# Nanobody mutations against a 4a-hydroxytetrahydrobiopterin dehydratase

Target, 4a-hydroxytetrahydrobiopterin dehydratase from Thiotrichaceae: MADSSDLTDWRIDNKPPVMTKRYEFESYDKTRLFVNALADLSENTGYFPNLTFSQTQATVTIFTDEPKLGDKEFDFALDTDKIGSQYSKISVSNYD

Starting nanobody, numbered sequentially along the chain: EVQLVESGGGLVQPGGSLRLSCAASGVTPEDSIMGWFRQAPGKGREFVATHRNTANGDRTNYADSVKGRFTISRDNAGNSVYLQMNSLRAEDTAVYYCLFFDIDPDVGGILRSYWGQGTQVTVSS

Backbone model:
Amino acid sequence: MADSSDLTDWRIDNKPPVMTKRYEFESYDKTRLFVNALADLSENTGYFPNLTFSQTQATVTIFTDEPKLGDKEFDFALDTDKIGSQYSKISVSNYD
Amino acid sequence: EVQLVESGGGLVQPGGSLRLSCAASGVTPEDSIMGWFRQAPGKGREFVATHRNTANGDRTNYADSVKGRFTISRDNAGNSVYLQMNSLRAEDTAVYYCLFFDIDPDVGGILRSYWGQGTQVTVSS
């Protein structure tokens, strides 16, 4: 099971409970590969984040209707990072 | 502008059937996932079923709790998704939400999970 210590560069908020990460890519081809892999992950797990993307970036927002982010949300975030590590060049987040 | 309009909810007896519909407008339905989620009072939103258009045919997935009782389908244009709910039980009582997840937009910029407003399904004697 994943928790916040296993995640890099995710912005984690508690009010409301949400996790956000921005990925950057060298090309649109890489961005599309990331987006397609994320869609496969969502289809296979039944969890659908909010997603925005452009030519060379994608921003993933993981949220819950529960009072706190739980194992499901952290596991999805960790799996998203695995996909990101395959395609993105640098992740940029509002860590500060 | 993307809009999702759900319909077909209502009050039904245990063992009964309902058919939910969701019409999406302002979308490009190729390479997209549509589906249904539900939220019972005091619980989080729960996956029910998804349908994904692919070039090689359609893919469907179901939550274990609804397999064999619910069937998801999608019209030929891909803009509307349906949920045929048979053999309904009290635990199926929930607000059912339509999802549209666009994975290949040509417009760039902003692409999101889109959710409908929900339609109430109540299974009660």

All structures and binding outcomes here were computed rather than measured.

## The target's helix and the surface around F48

The first candidate was R52K/F101M. In the starting design, which served as the template, binder R52 in CDR2 formed salt bridges with target D40 and E43, and F101 in CDR3 rested against target A39, F48 and L51. The modelled interface deteriorated, and no reliable pose emerged. Lysine keeps the charge but may bridge the acids less well than arginine's broad guanidinium group, although the two mutations were not separated.

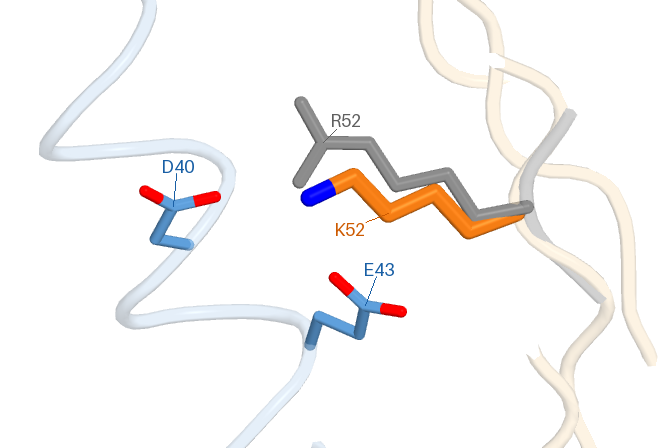
R52K laid onto the template's pose near target D40 and E43, with the old side chain gray, the new one orange and target residues blue. Throughout, dashed lines are the polar contacts of just the one model drawn; the text goes by what most predictions agree on, which may be fewer bonds.

L99V/S113F changed two CDR3 residues: L99 contacted target F48, and S113 hydrogen-bonded to the backbone of target P49. The pair was predicted to impair binding, and the nanobody's placement became uncertain. Valine may have been too short to reach the ring, or phenylalanine a poor substitute for a small hydrogen-bonding side chain.

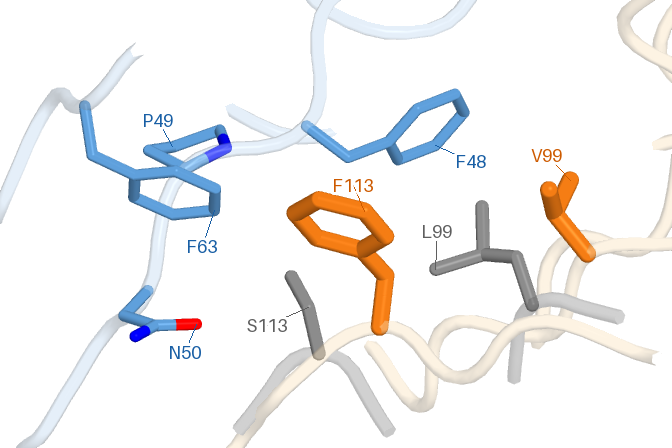
S113F and L99V with target F48, P49, N50 and F63.

I103L altered a CDR3 residue lying against A39 in the target's helix. The modelled interface improved, and this candidate became the template. Leucine kept that contact and added a backbone hydrogen bond to target R32. Moving the side-chain branch away from the backbone may have let the loop settle against the helix.

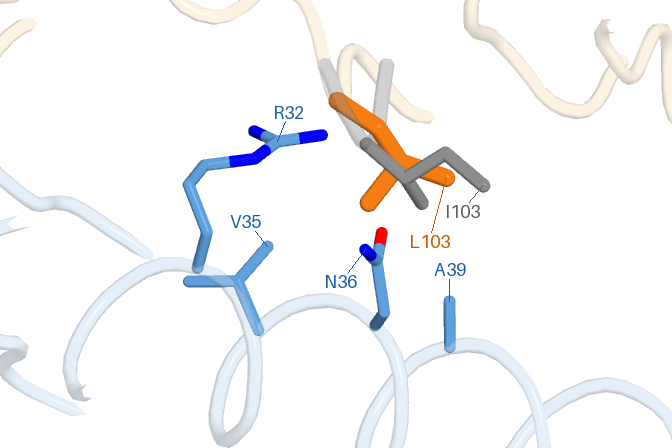
I103L with target R32, V35, N36 and A39.

Next came R59Y/P105I. Binder R59 in CDR2 paired with target D40 and E43, while P105 in CDR3 lay against target Y28 and R32, with a backbone hydrogen bond to Y28. Predicted binding fell sharply, and no dependable pose was found. Removing a positive charge from beside the acids is a plausible cause, though isoleucine may have contributed.

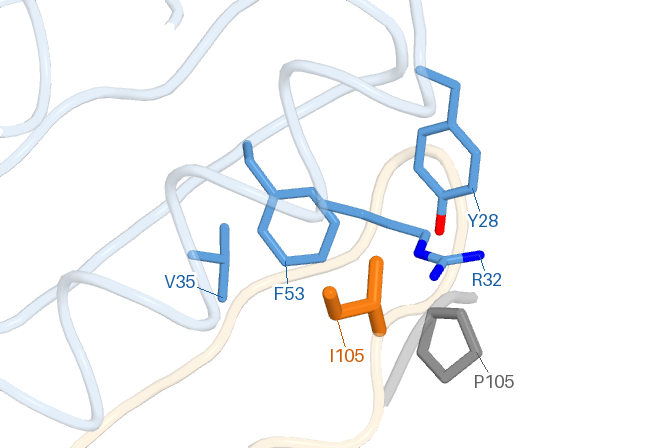
P105I with target Y28, R32, V35 and F53.

## The target's L51–F53 strand and the neighboring hydrophobic patch

R112G removed a CDR3 side chain that lay across target L51 and F53, at a position whose backbone hydrogen-bonded to that of L51. This was predicted to improve binding, and the mutation was carried forward.

Glycine only grazed the strand, but contacts shifted around it. Binder D102 reached target F53, and framework R45 gained a backbone hydrogen bond to target D65. Binder L103 exchanged its contacts with target R32 and A39 for V35, and G109 lost its backbone bond to target F53. The benefit may have come from freeing the loop to rearrange.

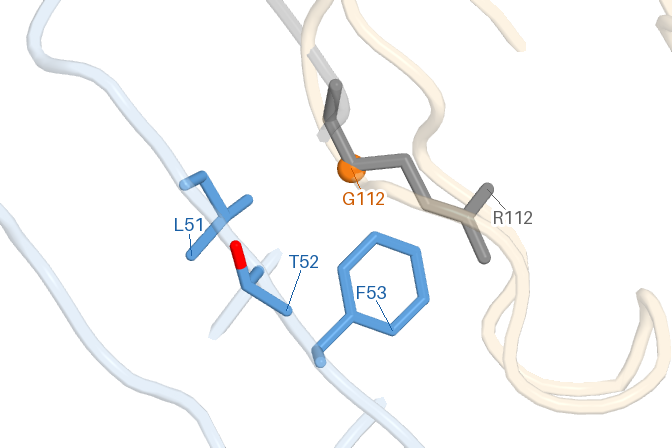
R112G with target L51, T52 and F53.

In I33Q/G109V, the original I33 of CDR1 contacted target A39, E43 and F48, whereas G109 of CDR3 merely brushed target F53 and S54. The modelled interface deteriorated badly, leaving no trustworthy pose. A polar amide may have suited the largely hydrophobic patch poorly, or valine may have restricted a turn that needed glycine.

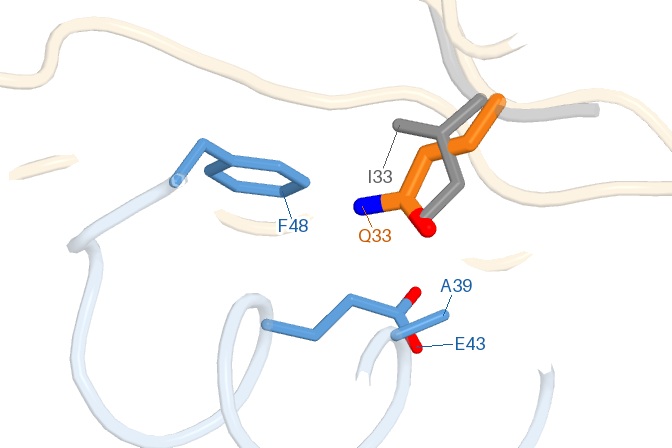
I33Q laid onto the template's pose near target A39, E43 and F48.

F101L replaced the binder's aromatic ring that sat against target A39, F48 and L51. This mutation alone was predicted to impair binding severely, and the complex could not be modelled with confidence. Hydrophobicity was apparently not enough: leucine's short, forked side chain may have lacked the reach or shape for this site.

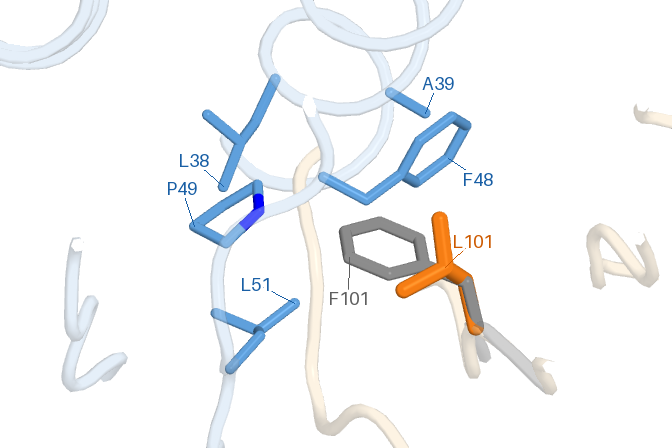
F101L laid onto the template's pose near target L38, A39, F48, P49 and L51.

I33V trimmed one carbon from the CDR1 residue touching target A39, E43 and F48. The modelled interface deteriorated. Valine retained only F48, and although binder L103 regained target A39, that did not compensate. Isoleucine's extra length probably helped span the gap between the target's helix and F48.

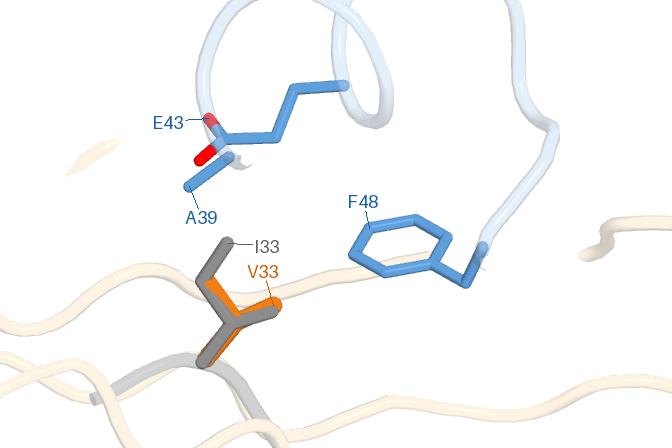
I33V with target A39, E43 and F48.

G112T restored a side chain where the binder's glycine had only skimmed target L51, T52 and F53. A large loss of predicted binding followed. Threonine itself made good contacts, hydrogen-bonding to the backbone of target L51 and lying against L51 and F53. However, binder D102 lost target F53, and D104 lost its hydrogen bond to target Y28 and its salt bridge to R32. As with arginine here, a closer local grip may have held the rest of CDR3 in a less favorable position.

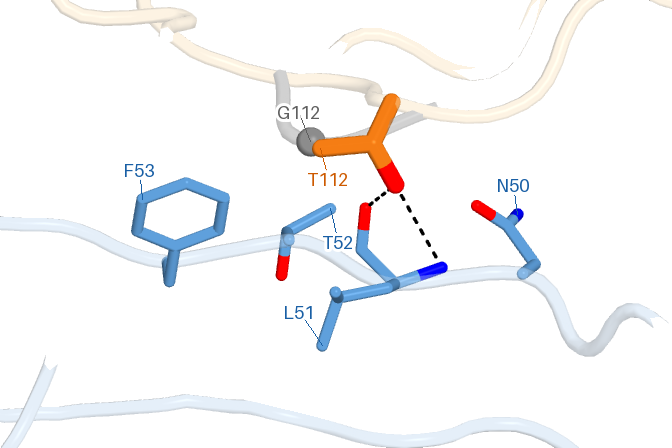
G112T with target N50, L51, T52 and F53.

P105K/S113R put positive charges at two CDR3 positions. P105 had contacted target Y28, T31, R32 and F53, and S113 had hydrogen-bonded to the backbone of target L51. The modelled interface deteriorated markedly.

Lysine made only faint contact with target F53, while arginine turned to target F48, touching it and bonding to its backbone. Binder L103 recovered target R32 and A39, but R45 lost target D65 and F101 lost A39. Lysine may have been unwelcome near the target's positive R32, and arginine too long to take serine's place along the strand.

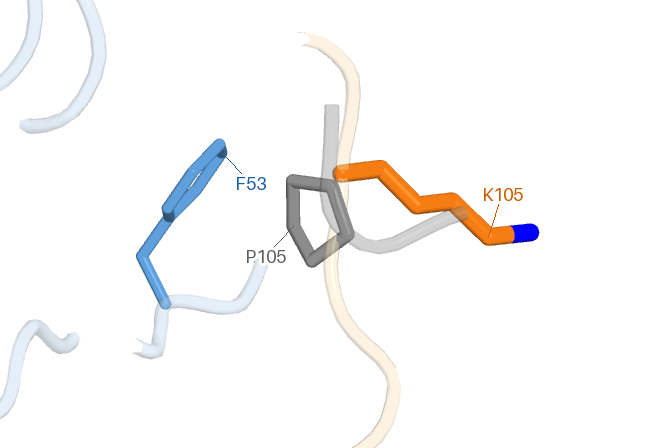
P105K near target F53, with the old binder laid onto the new pose.

## The target's charged helix face and the CDR3 loop

T50S/R52Q/D104Y involved both CDR2 and CDR3. Binder T50 touched target F48, R52 bonded to target N36, D40 and E43, and D104 bonded to target Y28 and R32. The combination was predicted to impair binding greatly and yielded no reliable pose. Neutralizing two salt-bridging residues while removing a methyl group near F48 probably cost too much, but the individual effects were unresolved.

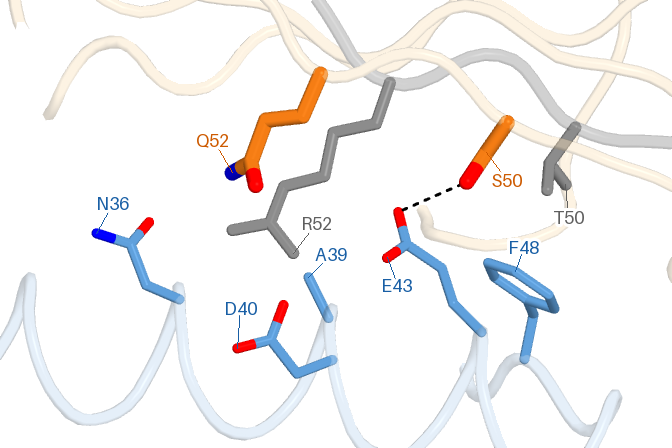
R52Q and T50S with target N36, A39, D40, E43 and F48.

R52K/L99I/G112Y revisited the binder's arginine at target N36, D40 and E43, its leucine on target F48, and its glycine beside the L51–F53 strand. Again the modelled interface deteriorated severely, with no confident placement. Tyrosine may have constrained the loop, as inferred for other side chains at 112, but either accompanying mutation could also have been responsible.

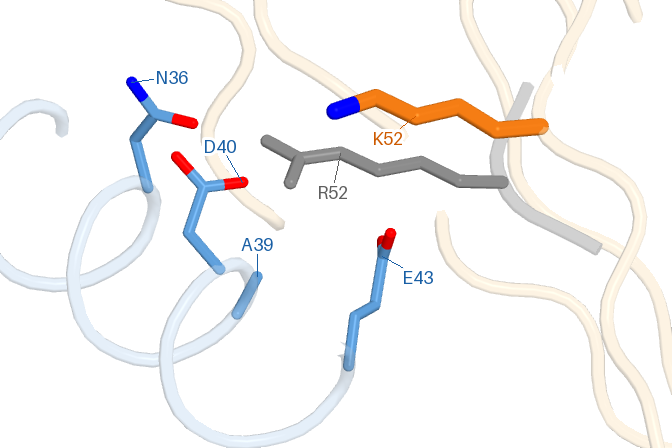
R52K with target N36, A39, D40 and E43.

D104E/I110L/L111G changed three CDR3 residues. D104 hydrogen-bonded to target Y28 and formed a salt bridge with R32, while I110 and L111 had only marginal contact with the target strand around F53. Together they were predicted to improve binding, and all three entered the template.

Glutamate kept the salt bridge but not the Y28 bond, L110 reached target T52, and G111 made a backbone-to-backbone hydrogen bond with target F53. Binder L103 regained target R32 and A39. These gains came despite the loss of the binder's R45 salt bridge, D102's contact with target F53 and P105's with Y28. Glycine may have let the backbone approach the strand, though no mutation was tested alone.

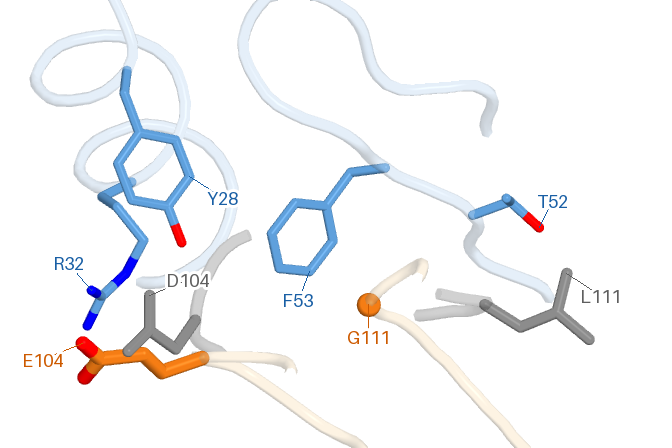
D104E and L111G with target Y28, R32, T52 and F53.

For I33V/R52P, the template's I33 lay against target E43 and F48, and its R52 still engaged target N36, D40 and E43. Predicted binding dropped steeply. Valine kept only E43, proline scarcely reached it, and binder R59 lost its salt bridge to target D40. Dismantling this charged cluster probably added to the penalty already seen for valine alone.

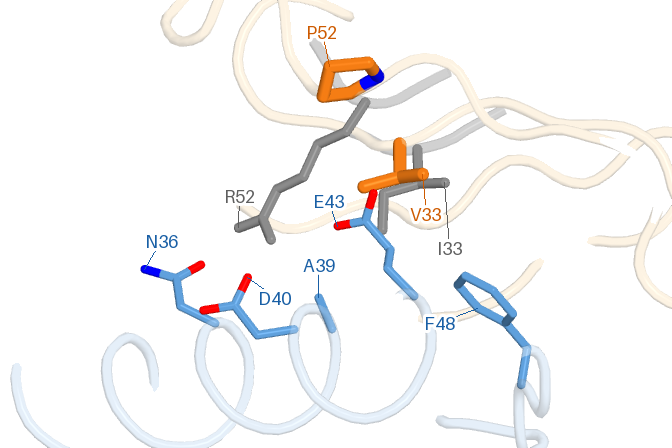
I33V and R52P with target N36, A39, D40, E43 and F48.

D102E/E104Y altered binder D102, now only glancing off target F53, and E104, which lay along target R32 and formed a salt bridge with it. The modelled interface was essentially unchanged, so the template was retained. E102 remained peripheral, and tyrosine still lay against target R32 without the charge pairing. Binder D31 and L103 also lost their bonds to R32, but framework Q39, G44 and R45 gained contacts with target D65 and E66, which may have offset the losses.

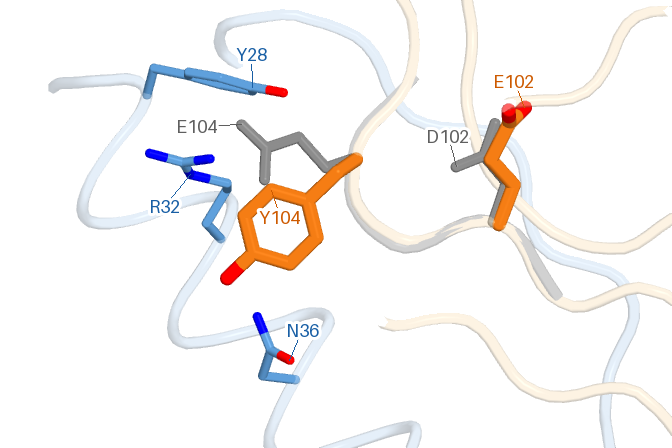
E104Y and D102E with target Y28, R32 and N36.

F101M/P105L replaced the binder's ring against target A39, F48 and L51, along with a proline that now rested only on target F53. The modelled interface improved, and this candidate became the template.

Methionine kept only target F48, but L105 spread across target Y28, F53, S54 and Q55 and made a backbone hydrogen bond to Y28. Binder G44 and R45 gained bonds to target E66 and D65, respectively, while L110 lost target T52. Leucine's broader coverage may explain the gain, and flexible methionine may have fitted position 101 where leucine had not, but neither effect was isolated.

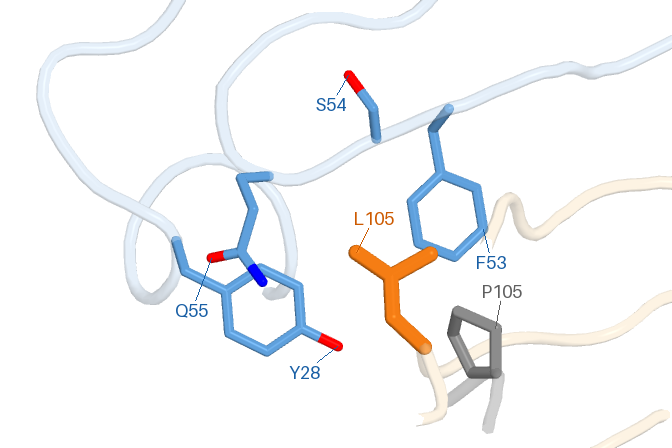
P105L with target Y28, F53, S54 and Q55.

## What this target wants from a binder

The best design carried F101M/I103L/D104E/P105L/I110L/L111G/R112G, all in CDR3. Its modelled interface was confident and far better than the starting one.

Final nanobody: EVQLVESGGGLVQPGGSLRLSCAASGVTPEDSIMGWFRQAPGKGREFVATHRNTANGDRTNYADSVKGRFTISRDNAGNSVYLQMNSLRAEDTAVYYCLFMDLELDVGGLGGSYWGQGTQVTVSS

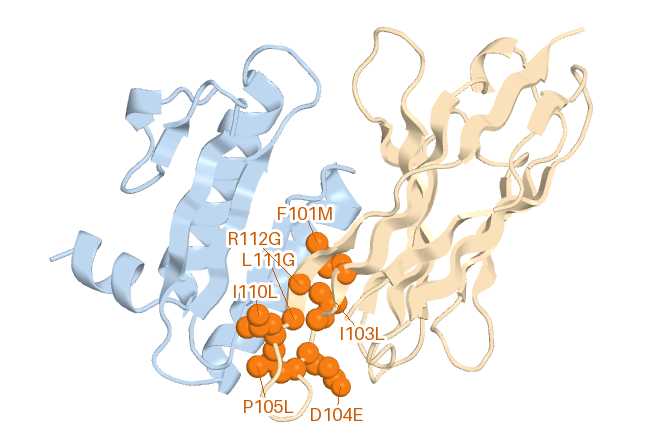
The final complex, with the target pale blue, the binder pale orange and side chains that differ from the start as orange spheres.

The predictions favor a hydrophobic cluster around target F48, supplied by binder I33, F37, T50, L99 and M101. They also favor binder R52 and R59 opposite target D40 and E43; every candidate that replaced either arginine fared worse, although each carried other mutations. Binder D31 and E104 paired with target R32, but those salt bridges appeared more negotiable, and framework G44 and R45 held target E66 and D65.

Within CDR3, the models favor leucine at 103 against the target's helix and leucine at 105 across target Y28 and F53. Along the target's strand they favor small residues: G111 and S113 for hydrogen bonds to its backbone, and G112, probably for flexibility.

The clearest things to avoid are valine at binder position 33, leucine at 101 and threonine at 112, each predicted to impair binding on its own. Bulky residues at 113 and lysine at 105 were disfavored only in combinations.